User: A phenylalanine flanked by two glycines stands out in one loop of this target, an Ig-like domain-containing protein from Nocardiopsaceae. The sequence may cover just one domain.

Target: MSVPRPMAPARVLLAATAAGALALAWGGSAAAQQGSTTVAPAGAAFEASLSGSATFTAGSVVVTCQVSSTSPGDGNNVVPEAPDNHNPAGAVSSTINAPDFTDCSTNVPFVNASVAVNDPVWEMTMQHGSPSVGTMVIPAGGIVVTTSGLSSCTATVSPDGPVGIGGTWTNGDPASTLAFDTAAPVEVTGGFGCPTSATEAPFQATYEVTNADDPASPITVTG

Starting minibinder, 64 residues: QNQREQERRELRQLYRQMQQALRFLQRMLREAERRGDRAAARDGRRSIRLLRASMRRIRAQINQ

Folding the sequences together gives this model.
Amino acid sequence: MSVPRPMAPARVLLAATAAGALALAWGGSAAAQQGSTTVAPAGAAFEASLSGSATFTAGSVVVTCQVSSTSPGDGNNVVPEAPDNHNPAGAVSSTINAPDFTDCSTNVPFVNASVAVNDPVWEMTMQHGSPSVGTMVIPAGGIVVTTSGLSSCTATVSPDGPVGIGGTWTNGDPASTLAFDTAAPVEVTGGFGCPTSATEAPFQATYEVTNADDPASPITVTG
Amino acid sequence: QNQREQERRELRQLYRQMQQALRFLQRMLREAERRGDRAAARDGRRSIRLLRASMRRIRAQINQ
């Protein structure tokens, strides 16, 4: 009968650290695949506004909003101060005020639409790459689209919890752009004409992002 | 007369919008029938009947 006691925990831990070094090397290798990110200017307040229109699609119904924006306030929409505006092995994060959506309509005559957002403060991350990607985290139920008229529907985006959606970032002067062409989870409820079987809502929008402190100094994402 | 011409243009534009809405309702009816949703299908047929009645009235106004 072999009894496995006593073992020297410190000596076993040292041997386990050699095997753990192999596991850490693989974990380190995964982290090393994310390149560095710098968002500049450090400490700059930024705002974003829609270039063109924003669309939310569920089934054959397309909701189009002509206005969407976010502006600084309450400590949100600020590029982190140095040195936190730089991450040598990953993304840079900040909070934004939730974007609004107004002047909305549908592709169906006699069906009106409105868009409400929930949670006033959302998370935004920037990862430099080819292309650079901005990820906007939509909180649970963070966007609610309602229709009325010939069809009365409620579409809740991110119904089961927060979801990050990625957009393509392009440095520009005087404005950089963040372009979304992706889908988010959705739950649709309502009566006749509502696409209640839809589980994803394509979202398309391009935002122009500007430096609210100095419009001549664009917000940039580099390595 | 300019007022008559403008009124007819506006009525034709409304009629085209009603045609668009009719195509939407017809797609939704086909979907309800495909999934076997009898209540949705009844509601859809009723909505289509009401829209078609309105379209007939607008067509008559265009032709006056």

How should I read the results of mutating this binder?

Expert: Every structure and change in binding here is computed, and none is measured. Each candidate is made from the best design so far, the baseline, and compared with it.

User: What does p.Arg27Phe/p.Gly44Phe do?

Expert: Predicted binding is weaker. The mutations put aromatic rings in place of a charged side chain on binder helix 1 and a glycine on helix 2. Neither this candidate nor the starting design can be placed reliably on the target, so contacts cannot explain the difference. The start remains the baseline.

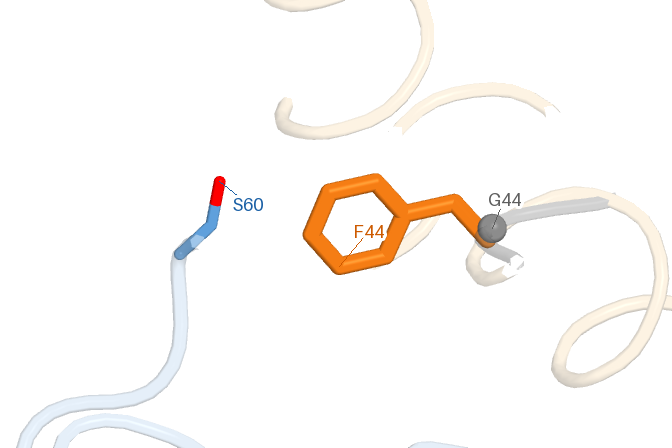
The p.Gly44Phe site near target Ser60, with the old binder laid onto the new pose, the old residue in gray, the new in orange and the target in blue. Here and below, any dashes link polar atoms that lie close in one sampled model; the description keeps to bonds found in a majority of the models.

User: What about p.Phe24Thr?

Expert: It is expected to hurt, and is dropped. A large aromatic side chain on helix 1 becomes small and polar. Losing hydrophobic surface could be the cause, but the binding position is uncertain both before and after.

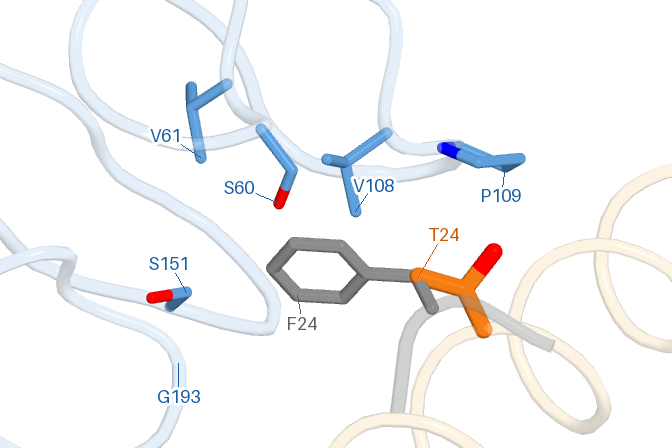
The p.Phe24Thr mutation with target Ser60, Val61, Val108, Pro109, Ser151 and Gly193.

User: And p.Phe24Trp?

Expert: This candidate is predicted to bind far more tightly, and becomes the baseline. Where the phenylalanine version has no dependable placement, binder Trp24 hydrogen-bonds to target Ser60 and rests against Val108, Ser151 and Gly193. Tryptophan offers a broader ring than phenylalanine, plus an NH that can donate a hydrogen bond. Threonine can also form hydrogen bonds, so the likely advantage is having a large surface and a donor in the same side chain.

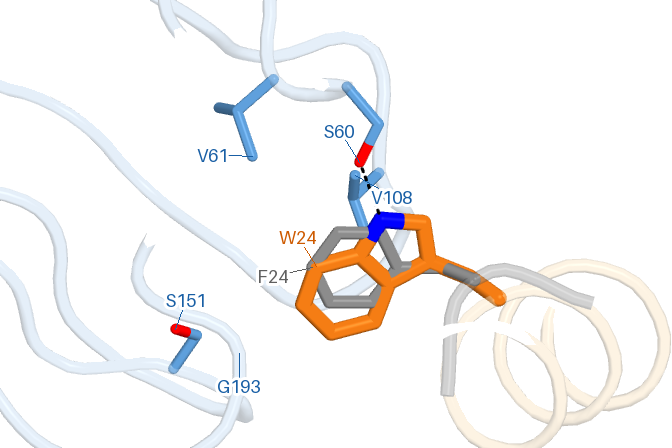
The p.Phe24Trp mutation among target Ser60, Val61, Val108, Ser151 and Gly193.

User: How does p.Ala40Asp fare?

Expert: It is predicted to stabilize the complex, and is carried forward. On binder helix 2, Ala40 only grazes target Phe192, whereas Asp40 lies against that residue and hydrogen-bonds to its backbone. Loops often leave backbone NH groups free, and a carboxylate is a good partner for them, which plausibly explains the gain.

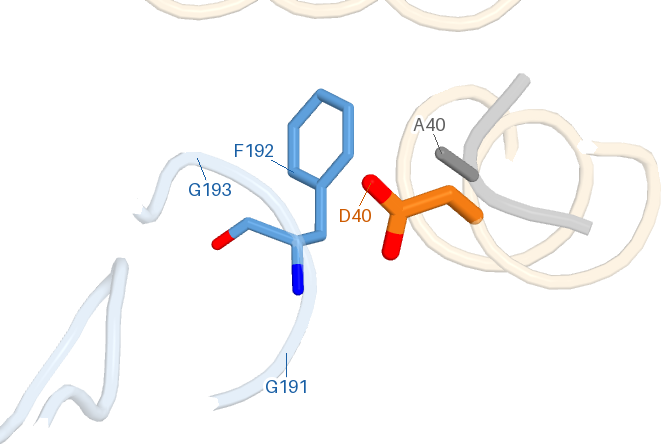
The p.Ala40Asp mutation beside target Gly191, Phe192 and Gly193.

User: What happens with p.Met28Leu?

Expert: Predicted binding is much weaker, so Met28 stays on helix 1. Both side chains contact target Phe192 and Gly193, but with leucine, binder Trp24 loses target Gly193 and picks up Val111. Branched leucine may fit this spot less well than slender, flexible methionine, shifting the tryptophan one helical turn away. Swapping one hydrophobic residue for another is not always a mild change.

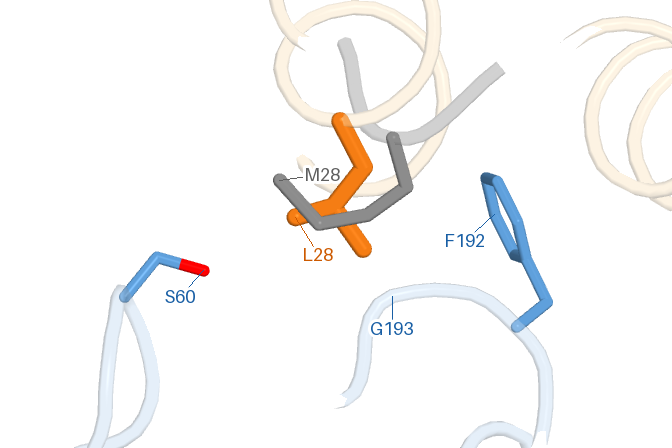
The p.Met28Leu mutation with target Ser60, Phe192 and Gly193.

User: And p.Arg27Lys?

Expert: Predicted binding is essentially unchanged, and the baseline keeps Arg27. Either side chain on helix 1 only brushes target Ser60. Exchanging positive residues at the rim of the interface appears to matter little.

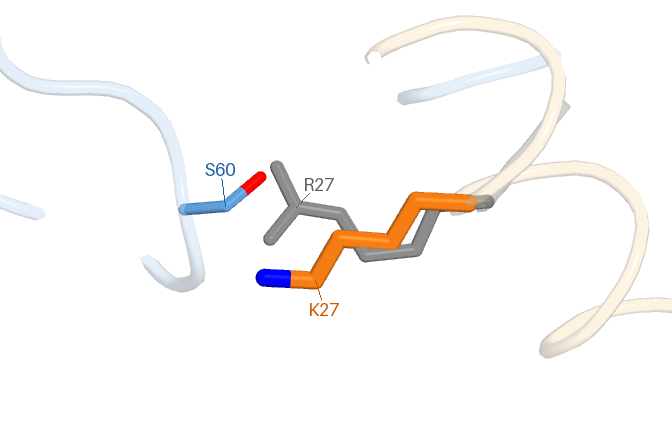
The p.Arg27Lys mutation near target Ser60.

User: What does p.Leu14Met/p.Ser47Thr do?

Expert: The pair is expected to help, and both mutations enter the baseline. On helix 1, Leu14 sits against target Phe110, while Met14 only just reaches it. On helix 2, Ser47 has no lasting target contact, while Thr47 lightly touches target Leu150. Binder Ala21 also loses its contact with Phe110. These contacts do not readily explain the gain, and neither mutation is tested alone, so neither can take the credit.

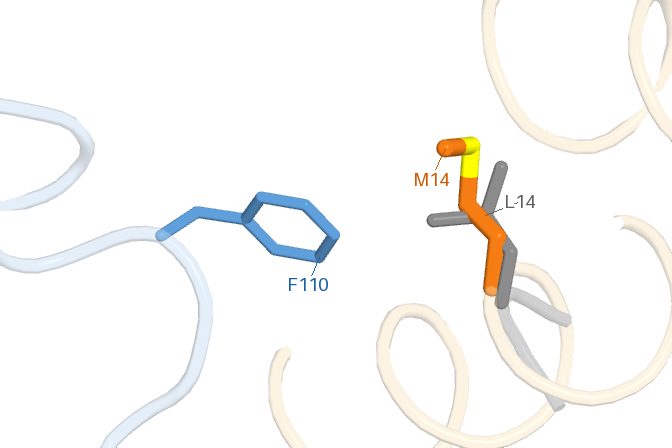
The p.Leu14Met mutation next to target Phe110.

User: How about p.Met18Gln?

Expert: The candidate is predicted to bind more weakly, and is set aside. Glutamine on helix 1 still meets target Phe110, as methionine does, and binder Met14 and Ala21 even gain contact with that residue. The loss probably lies in the chemistry: methionine's nonpolar, sulfur-containing chain suits an aromatic ring, while an amide is costly to remove from water.

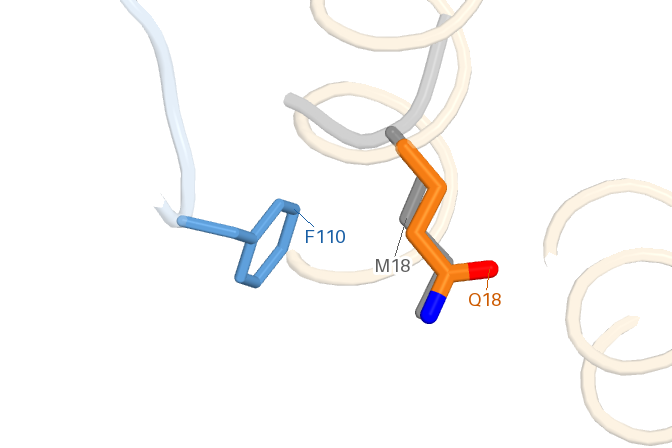
The p.Met18Gln mutation beside target Phe110.

User: What comes of p.Ala21Ser?

Expert: It makes no appreciable difference to predicted binding, so the baseline is unchanged. Ala21 on helix 1 leans on target Pro109, and serine instead hydrogen-bonds to that proline's backbone. The new bond may only repay the cost of stripping water from the hydroxyl.

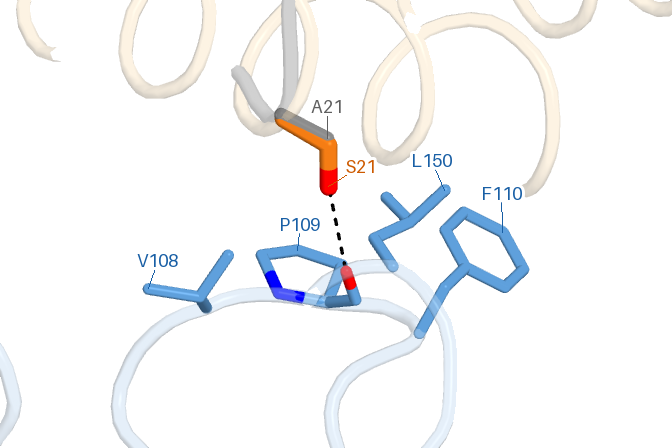
The p.Ala21Ser mutation with target Val108, Pro109, Phe110 and Leu150.

User: And p.Met18Gln/p.Met28Asn?

Expert: Together they are predicted to destabilize the complex greatly, and both methionines stay. Binder Gln18 retains contact with target Phe110, and Asn28 with target Phe192 and Gly193, while binder Met14 and Ala21 again close in on Phe110. The loss is larger than with p.Met18Gln alone, suggesting that the short, polar asparagine adds its own penalty. Taken with the leucine result, position 28 seems to need both methionine's shape and its nonpolar character.

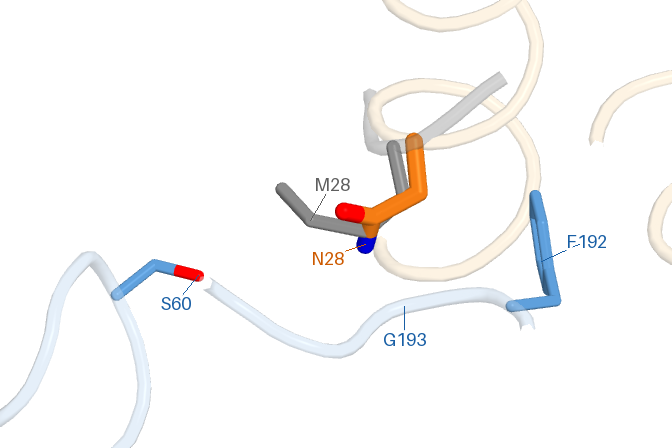
The p.Met28Asn mutation with target Ser60, Phe192 and Gly193.

User: What about p.Met18Gln/p.Ala21Ser?

Expert: Predicted binding is far weaker, and the pair is discarded. Binder Gln18 still lies against target Phe110, and Ser21 trades alanine's contact with target Pro109 for a backbone hydrogen bond. Serine is neutral alone, yet here it deepens the glutamine's penalty. The extra Phe110 contacts seen with p.Met18Gln alone do not appear, and two neighboring polar substitutions may be too much for this hydrophobic patch.

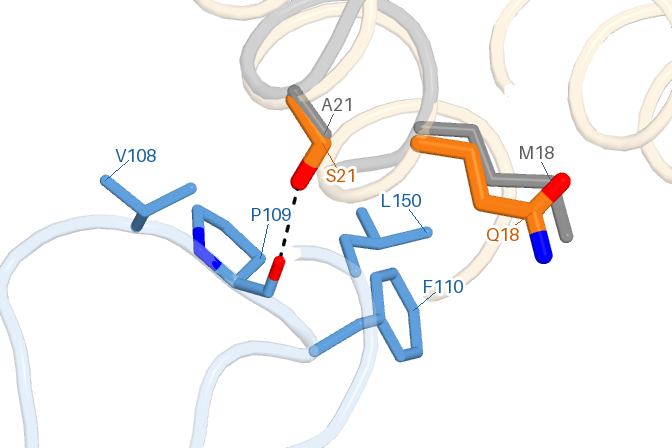
The p.Met18Gln/p.Ala21Ser mutations with target Val108, Pro109, Phe110 and Leu150.

User: How does p.Leu51Phe fare?

Expert: It is predicted to bind about as tightly as the baseline, which stays as it is. Leu51 on helix 2 makes no consistent target contact, whereas phenylalanine reaches target Phe110 and Leu150, and binder Ala21 regains Phe110. An aromatic ring suits such neighbors, so the contacts leave the lack of gain unexplained.

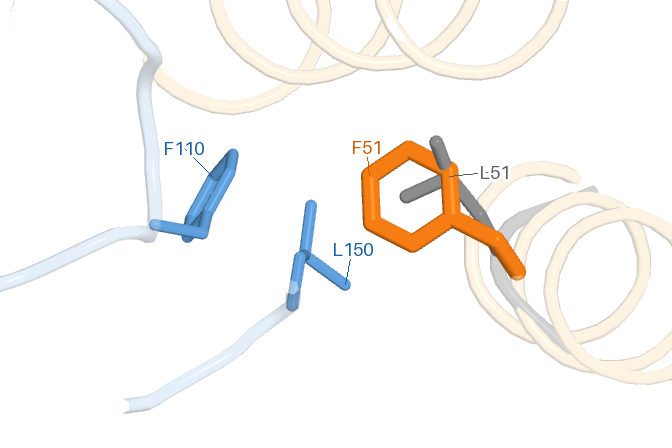
The p.Leu51Phe mutation near target Phe110 and Leu150.

User: And p.Gln13Glu?

Expert: It is expected neither to help nor to hurt, and is not kept. Neither residue at this helix 1 position engages the target steadily, so the added negative charge presumably has little to act on.

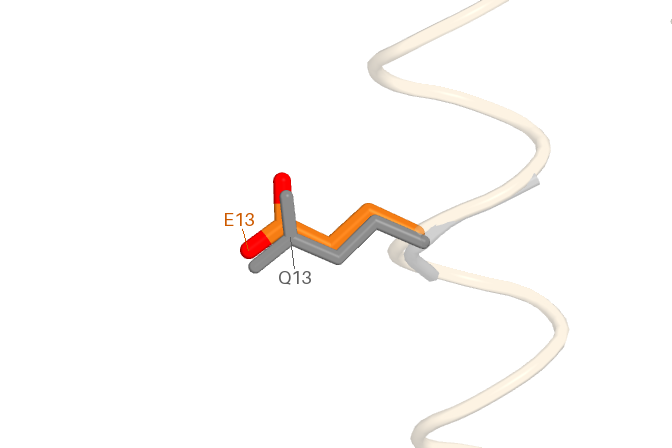
The p.Gln13Glu mutation, with no target residue close enough to be drawn.

User: What does p.Met14Lys/p.Ala21Val do?

Expert: This candidate is predicted to bind much more weakly, and is rejected. In the baseline, binder Met14 skims target Phe110 and Ala21 rests on target Pro109. After the mutations, the binder has no trustworthy placement at all. A charge near the aromatic ring or a branched side chain in a tight space could be responsible, but the two effects cannot be separated.

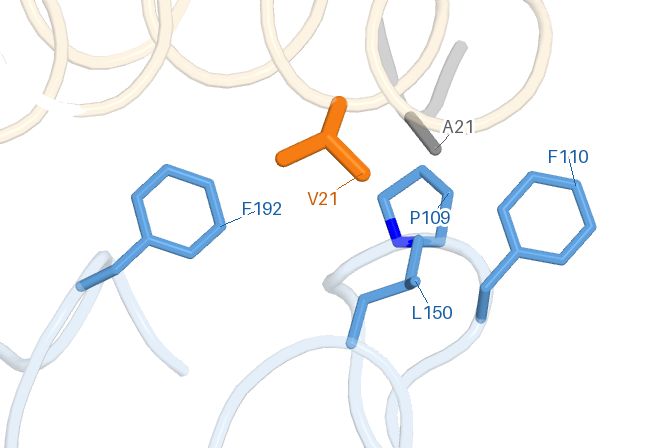
The p.Ala21Val mutation with target Pro109, Phe110, Leu150 and Phe192.

User: What happens with p.Ala21Ser/p.Asp40Glu/p.Leu51Phe?

Expert: Predicted binding is stronger, and all three join the baseline. Binder Ser21 replaces alanine's contact with a hydrogen bond to the backbone of target Pro109. Glu40, one carbon longer than aspartate, stays against target Phe192 but moves its backbone hydrogen bond from Phe192 to Gly193. Phe51 reaches target Phe110 and Leu150, which leucine does not hold. Elsewhere, binder Leu25 gains target Leu150, and binder Thr47 gains Phe192.

The serine and phenylalanine are each neutral alone, and the glutamate is never tested alone. The gain could therefore come from the glutamate or from the mutations working together.

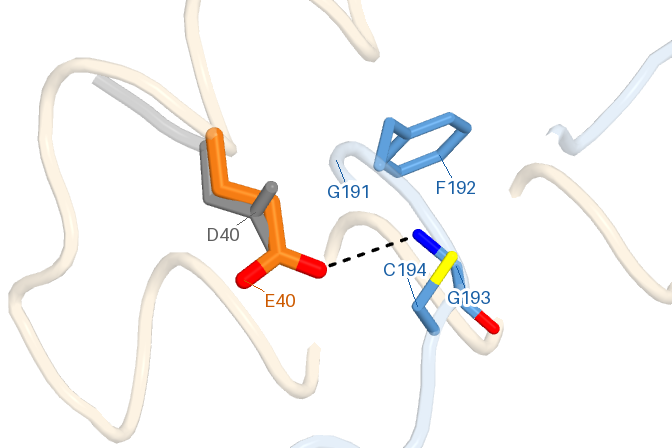
The p.Asp40Glu mutation beside target Gly191, Phe192, Gly193 and Cys194.

User: Which design comes out best overall?

Expert: It is this baseline, which carries p.Leu14Met/p.Ala21Ser/p.Phe24Trp/p.Ala40Glu/p.Ser47Thr/p.Leu51Phe relative to the start. It is predicted to bind far more tightly than the starting design, and its interface is modelled with confidence.

Final sequence: QNQREQERRELRQMYRQMQQSLRWLQRMLREAERRGDRAEARDGRRTIRLFRASMRRIRAQINQ

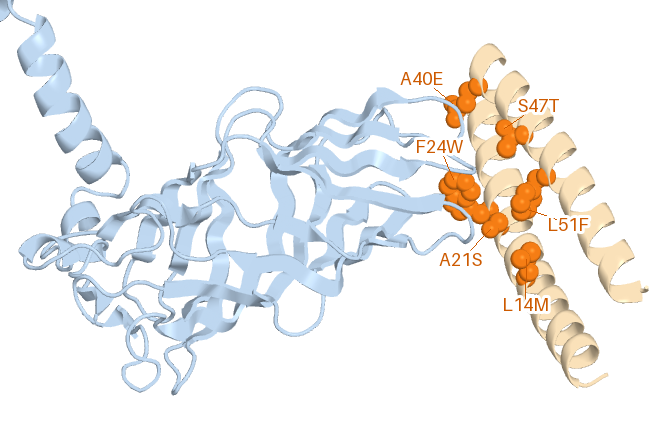
The whole final complex, with the target in pale blue, the binder in pale orange and side chains that differ from the start as orange spheres.

User: So what does this target want from a binder?

Expert: The predictions favor nonpolar cover for a site made mostly of loops, especially target Phe110 and Phe192, together with hydrogen bonds to the loop backbones. The clearest anchor is binder Trp24, whose broad ring contacts target Val61, Val108, Ser151 and Gly193 and which hydrogen-bonds to Ser60.

Around target Phe192, they favor flexible methionine at binder position 28 and an acidic side chain at 40 that reaches the backbone, with Leu25, Leu29 and Thr47 adding contact. At target Phe110, they favor methionine at binder position 18, joined by Gln17 and Phe51. Nearby, binder Gln20 and the small Ser21 bond to the backbones of target Asn107 and Pro109, respectively. Ser21 and Phe51 are part of a predicted gain only in combination with Glu40.

The predictions argue against a small residue at binder position 24, leucine or asparagine at 28, and glutamine at 18, particularly beside Ser21. They also disfavor pairing Lys14 with Val21, or Phe27 with Phe44. Mild swaps at the peripheral positions 13 and 27 are expected to change little.